Scientist: The target is an HD-GYP domain-containing protein from Clostridium argentinense, possibly just one domain of it: MNDIELHCIRVSYLAYNFAKYLNLAEREQFALKEAGALHDFGKLYIDRDILFKKETLNRNEIFIIKQHPILGYDVLKNIKIDSNVLRVILEHHERVDGSGYPNGLRNDEIFYMSKIISLCDSFDAMINIRCYKDKLTFIESMLEIENNLNHQFDEFYGLKFISFLKENKSKLIYM

The starting design is a 63-residue minibinder with four helices: QLLYKLKEKLKSERLKKAVKAFKKFYKNGGGDRDSEDYKKYRELADKLDPEERIVFILFLADL

This is the structural model for those sequences.
Amino acid sequence: MNDIELHCIRVSYLAYNFAKYLNLAEREQFALKEAGALHDFGKLYIDRDILFKKETLNRNEIFIIKQHPILGYDVLKNIKIDSNVLRVILEHHERVDGSGYPNGLRNDEIFYMSKIISLCDSFDAMINIRCYKDKLTFIESMLEIENNLNHQFDEFYGLKFISFLKENKSKLIYM
Amino acid sequence: QLLYKLKEKLKSERLKKAVKAFKKFYKNGGGDRDSEDYKKYRELADKLDPEERIVFILFLADL
Repeated sequence: MNDIELHCIRVSYLAYNFAKYLNLAEREQFALKEAGALHDFGKLYIDRDILFKKETLNRNEIFIIKQHPILGYDVLKNIKIDSNVLRVILEHHERVDGSGYPNGLRNDEIFYMSKIISLCDSFDAMINIRCYKDKLTFIESMLEIENNLNHQFDEFYGLKFISFLKENKSKLIYM
Repeated sequence: QLLYKLKEKLKSERLKKAVKAFKKFYKNGGGDRDSEDYKKYRELADKLDPEERIVFILFLADL
């Protein structure tokens, strides 16, 4: 990713609006907005030559990038951030099948707000990596999420997120 | 919340400049990362320290 701040702003927007779509309480809506804004903060502590390398990353470089959830957690825990937000920062790369990082948590161990941020984060990455027509990119992202239910994504929140995307396409295209 | 606590501690003029530059970039260019507005925003944001970066991101999330 070339701009951490832009990505985090978009994920914050997505998470806030998805939380409203889910009819979560205002407190949870703001926690998700904040978690979206801060989830990748740990990347600011990774060597920029590794983080923005254009060539294929080696195993050690991949390992270094995968530390950003721990790095963000460690920095932000010391400034009295909301514990729900801290948990999301740590868990947002966990996968419901246990193949994620940093702890290899499974579905029943992952905090529900982390499941929400994982969807928003992945969708933003899919949309902003592609350079083709918005319609095809949007449709392809929804299919990718659907194909990864119960592997990467929680099925309940994943299906709700697909419905959210369908119902809000015109609003989301102009993000 | 965190933003409220950090905002009270930080009265950074470079943070204010970075926020202003980002708003100009976003409104004028619609996210064009080749623009002079993007280059200006990036330059000012890159000078921020970690606590200023937290506040910067949180302010912009309310756009």

What is the site like?

Colleague: It is mostly helical, with hydrophobic target residues such as L6, L38, F41 and L44 alongside the acidic D3 and E5. Every structure and binding outcome here comes from computation, not measurement. Each candidate is built on the best design so far, the template.

Scientist: Could you help me understand how L58→I, in helix 4, affects recognition of the target?

Colleague: Predicted recognition suffers. Leucine rests against the target's L38, whereas isoleucine finds no lasting contact. Branching nearer the backbone may leave it the wrong shape to reach L38. Leucine stays.

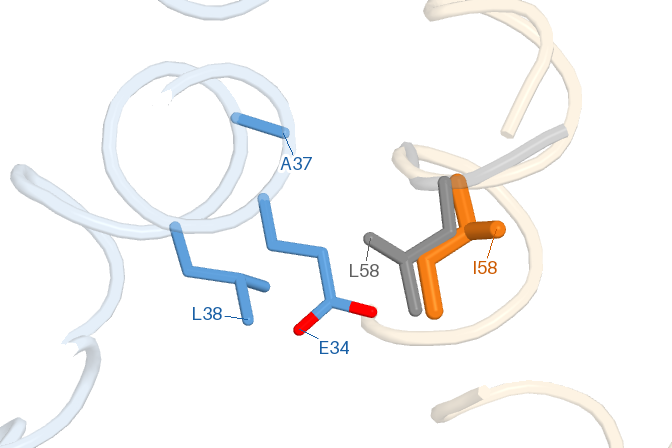
L58→I near target E34, A37 and L38, with the old side chain gray, the new one orange and target residues blue. Dashes in these pictures mark polar contacts in a single prediction; the discussion ignores those that don't recur across predictions.

Scientist: Is binding preserved with K5→Y, F22→E, I54→T and F56→E?

Colleague: No, predicted binding falls sharply, and the candidate cannot be placed reliably. In the template, F22 covers target L6 and I9, I54 meets target F41 and L76, and F56 lies against target E5. Making these polar probably removes hydrophobic contact and brings acid near acid, though no single edit can be blamed.

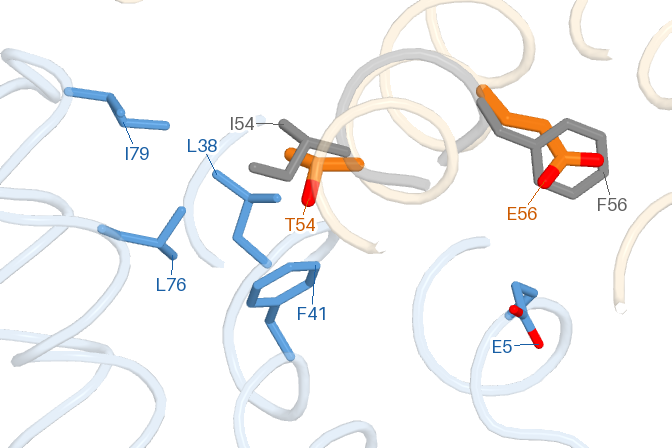
I54→T and F56→E laid onto the earlier pose, with target E5, L38, F41, L76 and I79.

Scientist: Tell me whether L58→M binds better or worse than the template.

Colleague: Neither; modelled binding is about equal, so the template stands. Flexible, hydrophobic methionine keeps the contact with target L38 that isoleucine loses.

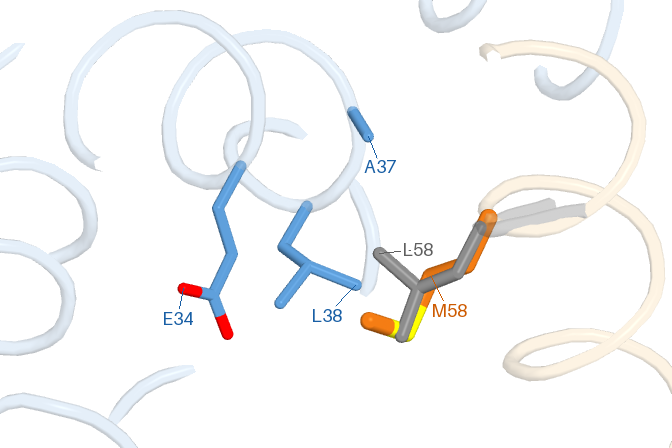
L58→M beside target E34, A37 and L38.

Scientist: Does R53→Q, also in helix 4, lose affinity?

Colleague: No, it gains predicted affinity and becomes the template. Arginine forms a salt bridge with target E5 and touches L44. Glutamine gives up the bridge, but lies against target F41 and L44 and hydrogen-bonds to Y45. A shorter, neutral side chain seems to suit this largely hydrophobic patch. Meanwhile, binder Y41 picks up a hydrogen bond to target E5.

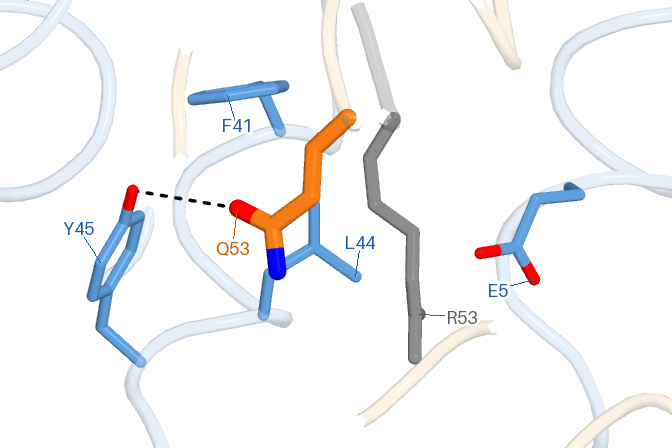
R53→Q among target E5, F41, L44 and Y45.

Scientist: What do K5→A, R33→K, Y38→L and D46→N do to recognition?

Colleague: It suffers greatly in the prediction, with no dependable pose. The template's R33 hydrogen-bonds to the backbone of target F52, its Y38 touches target D3, and its D46 pairs with target R48. Disturbing these together may be too much, and none of the edits is kept.

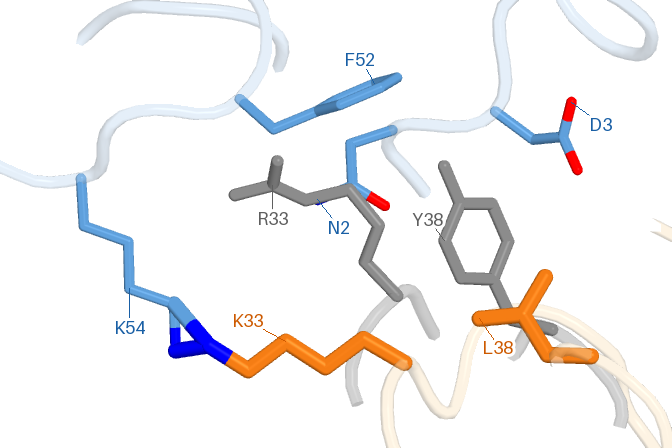
R33→K and Y38→L near target N2, D3, F52 and K54.

Scientist: Is binding preserved with I57→Y in helix 4?

Colleague: Yes, predicted binding is essentially preserved. Isoleucine contacts target A37 and F41; tyrosine instead reaches I4, E5, C8 and L44, with a hydrogen bond to E5. There appears to be room for a ring, but the exchange brings no clear gain, so isoleucine stays.

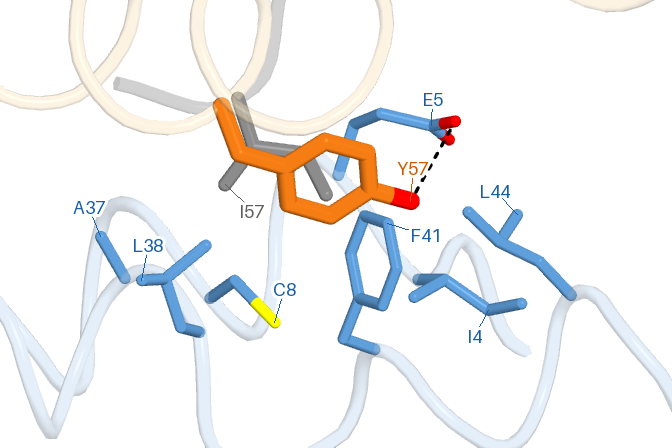
I57→Y among target I4, E5, C8, A37, F41 and L44.

Scientist: Does D46→K, in helix 3, leave binding better or worse?

Colleague: Far worse, as computed, so aspartate stays. Reversing the charge removes the salt bridge to target R48 and may introduce repulsion in this template. The pose is too uncertain to say where the lysine goes.

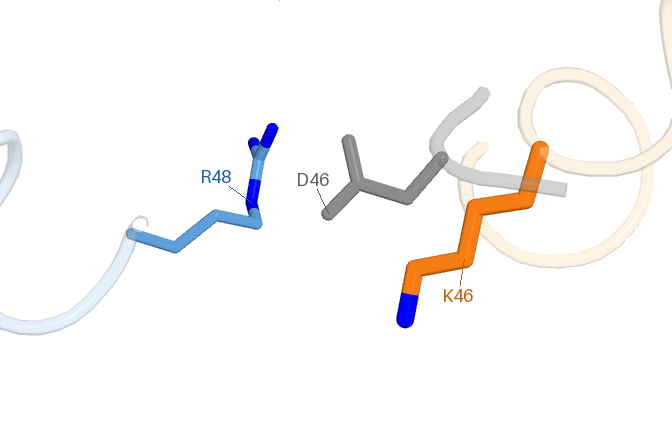
D46→K beside target R48.

Scientist: Does the candidate with K5→P, R42→L, D46→E and L58→Y lose affinity?

Colleague: Yes, the predicted loss is large, and it is dropped. Binder E46 still pairs with target R48, and binder Y58 touches target L38 and hydrogen-bonds to E34. However, leucine at 42 trades the salt bridge to target E5 for contact with N2, and proline may disrupt helix 1. Either could contribute.

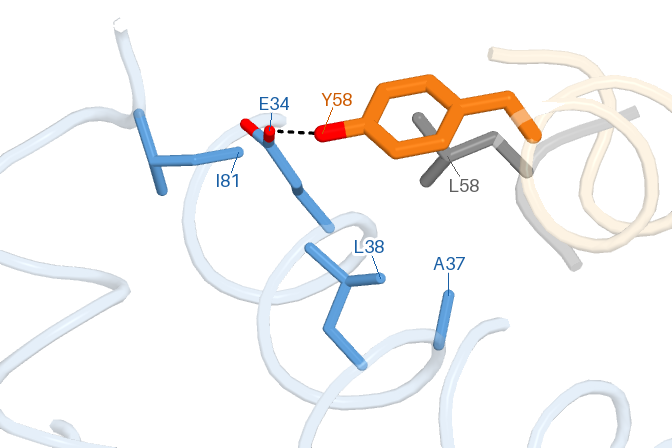
L58→Y near target E34, A37, L38 and I81.

Scientist: I wonder how R33→M, Y38→H, Y41→A and Q53→F affect recognition.

Colleague: Modelled recognition suffers badly, so the template holds. Binder H38 hydrogen-bonds to target D3, and binder F53 still covers target F41 and L44. But positions 33, 41 and 53 lose their hydrogen bonds to the target's F52 backbone, E5 and Y45, respectively. The new contacts apparently cannot compensate.

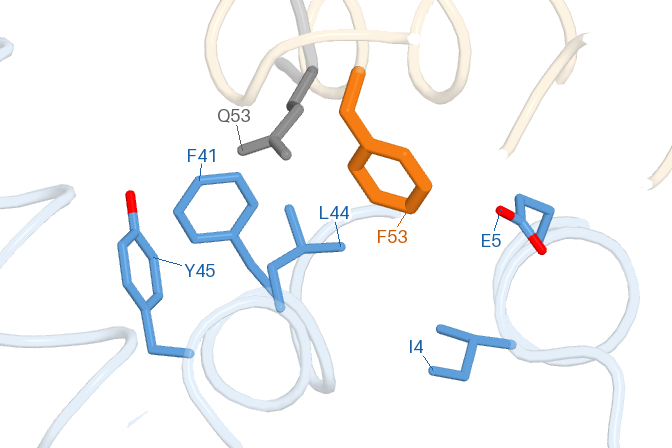
Q53→F among target I4, E5, F41, L44 and Y45.

Scientist: Is binding preserved with L2→N, K5→F, R33→I and F56→M?

Colleague: Yes, it is expected to be about the same, leaving the template unchanged. In helix 1, the asparagine hydrogen-bonds to target E34 in place of leucine's contact with I81, while the phenylalanine meets target I79 and K80, where lysine only grazes K80. Binder I33 touches target D3 and F52 without arginine's hydrogen bond, and position 56 loses target E5. Gains and losses plausibly cancel.

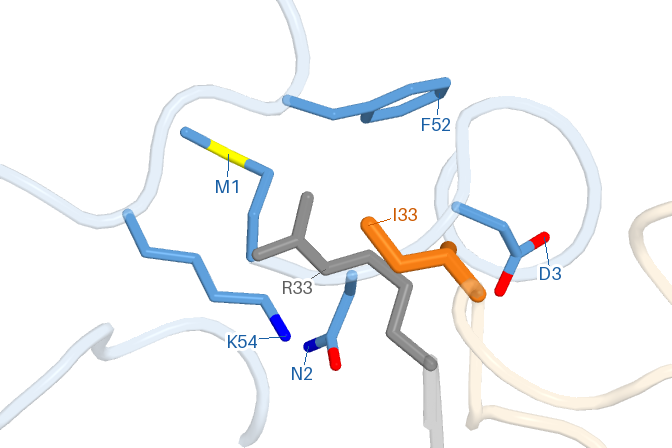
R33→I near target M1, N2, D3, F52 and K54.

Scientist: Tell me whether A21→T, in helix 2, makes binding better or worse.

Colleague: Worse in the prediction, so alanine stays. Neither residue holds a contact with the target, so contacts don't explain it. Threonine may simply suit the helix less well.

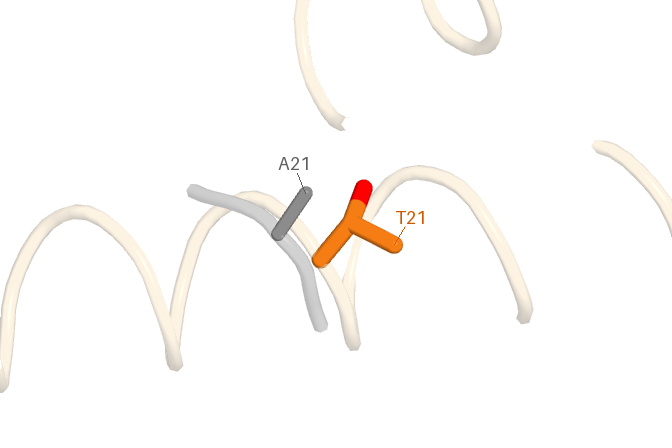
A21→T, with no target residue close enough to be drawn.

Scientist: Do K5→H, F25→A, Y26→W and D46→E cost affinity?

Colleague: Yes, predicted affinity drops steeply, no trustworthy pose emerges, and the edits are discarded. The template's Y26 leans on target L6, where tryptophan might fit poorly. Its F25 has no lasting target contact but may support the fold. The individual effects can't be separated.

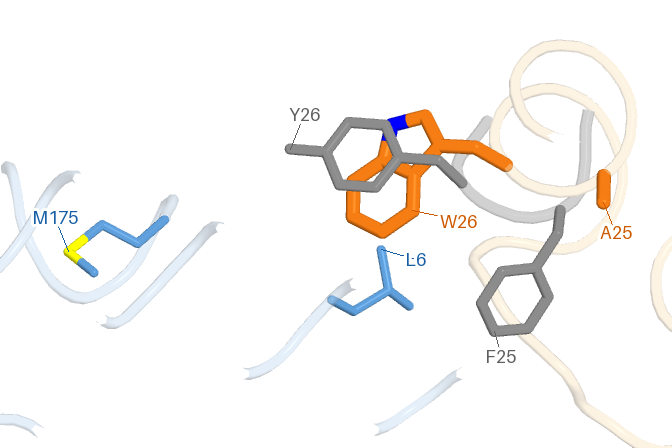
Y26→W and F25→A with target L6 and M175.

Scientist: How do F25→Y, R33→Y, Y41→N and L58→Y affect recognition?

Colleague: Computed recognition suffers, so none is kept. Binder Y25 only brushes target D3, Y33 lies against target M1, N2 and F52, and Y58 meets target E34 and L38. Against that, position 33 loses its hydrogen bond to the target's F52 backbone, and the shorter N41 leaves the interface. Those losses may outweigh the added packing.

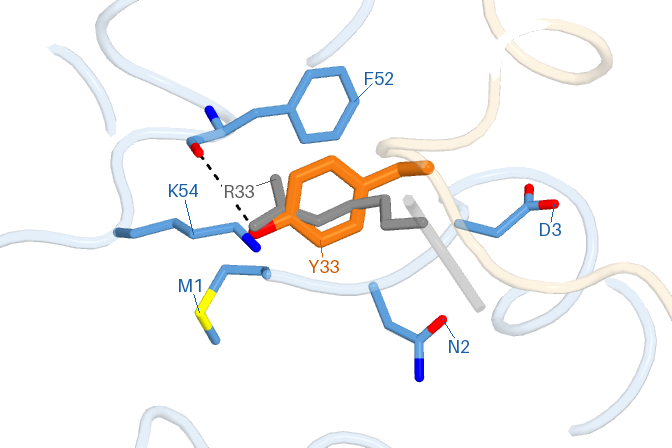
R33→Y near target M1, N2, D3, F52 and K54.

Scientist: Is binding preserved with Y4→E, Y26→V, R33→E and I57→F?

Colleague: Yes, essentially, in the prediction, although the pose shifts. Binder F57 spreads across target I4, E5, C8, L38, F41 and L44. Position 26 lets go of target L6, position 33 moves from target F52 to L6, and position 4 stays off the interface. With no net benefit, the template remains.

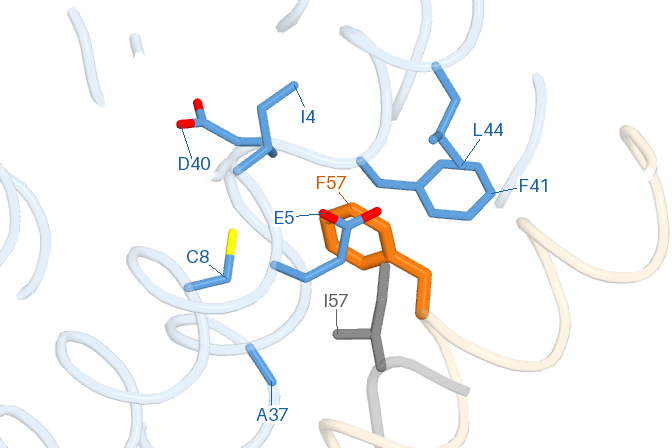
I57→F among target I4, E5, C8, A37, D40, F41 and L44.

Scientist: Do L2→K, A45→I, D46→K and I57→F leave binding better or worse?

Colleague: Worse, as modelled, and they are set aside. Binder F57 again packs broadly, and K2 touches target K80 as well as I81. But binder I45 only grazes target E5 and L44, and K46 finds nothing to replace the bridge to target R48, a likely cost.

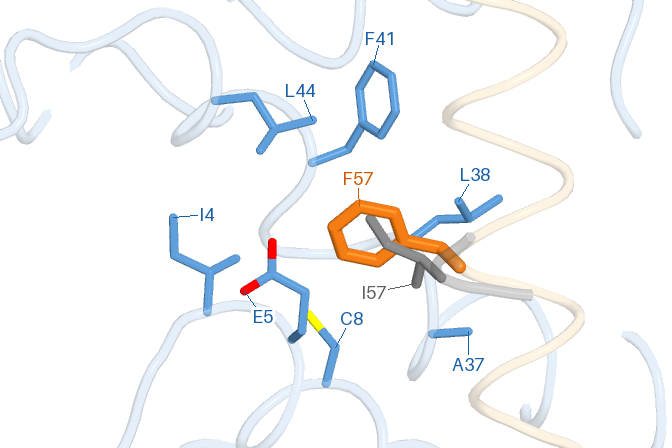
I57→F among target I4, E5, C8, A37, L38, F41 and L44.

Scientist: Does G30→L, in the loop after helix 2, lose affinity?

Colleague: Yes, predicted affinity is lost, so glycine stays. Glycine just brushes target L6, and leucine makes no stable contact. Binder R33 also loses its packing against target F52, as does binder Y41 against target E5. Glycine may allow a loop shape that leucine resists.

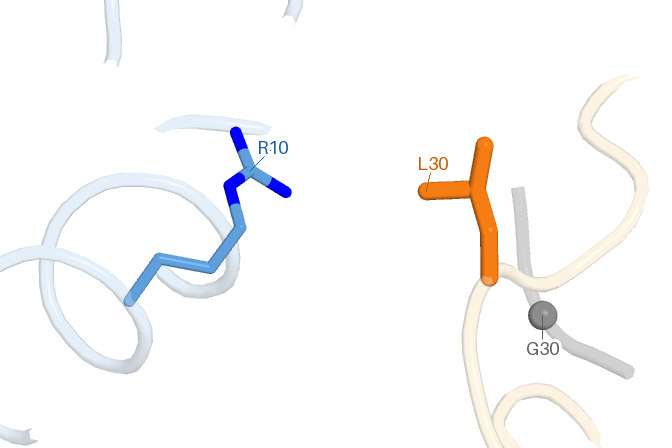
G30→L near target R10, with the old binder laid onto the new pose.

Scientist: Help me understand the effect of K27→F, R33→E, A45→L and D46→K on recognition.

Colleague: Predicted recognition improves greatly, and all four edits are kept. Binder E33 leaves target F52 and hydrogen-bonds to the backbone of target M1, N2 and D3; a carboxylate suits the exposed NH groups at a chain's start. Binder L45 settles against target E5 and L44, where alanine hardly reaches. Binder K46 trades the bridge to target R48 for hydrogen bonds to the backbone of target L44 and I46. Position 27 stays off the interface.

Since D46→K alone is harmful and R33→E appears earlier in a neutral candidate, context seems to matter. Perhaps L45 helps seat helix 3 so that the lysine finds partners, but no candidate isolates that.

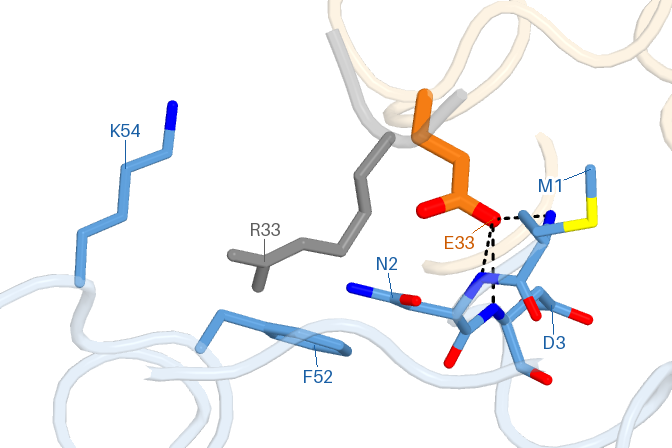
R33→E near target M1, N2, D3, F52 and K54.

Scientist: Which design is best overall?

Colleague: That last candidate, predicted to bind far better than the start, with K27→F, R33→E, A45→L, D46→K and R53→Q: QLLYKLKEKLKSERLKKAVKAFKKFYFNGGGDEDSEDYKKYRELLKKLDPEEQIVFILFLADL

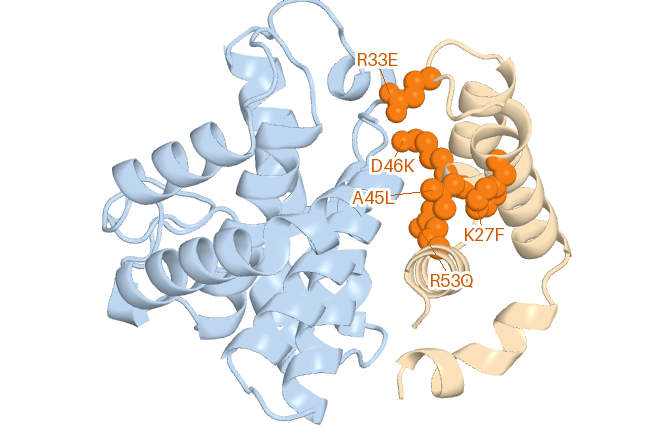
The final complex, with the target pale blue, the binder pale orange and side chains that differ from the start as orange spheres.

Scientist: So what does this target want from a binder?

Colleague: The predictions favor a hydrophobic face on helix 4, with binder I54, I57 and L58 covering the patch around target L38 and F41. Position 57 tolerates an aromatic ring, and 58 accepts methionine. At 53 they prefer glutamine to arginine, the only gain traced to a single edit. From helix 2, aromatic F22 and Y26 cover target L6.

Around the target's acidic D3 and E5, they favor hydrogen-bond donors and positive charge, supplied by binder Y38, Y41 and R42. They also favor, as a set, glutamate at 33 and lysine at 46 bonding to the target's backbone, with leucine packing at 45.

They argue against isoleucine at 58, threonine at 21, leucine at 30 and lysine at 46 on its own. Less certainly, because those edits come in groups, they disfavor making the hydrophobic contacts polar or removing binder Y41 or R42.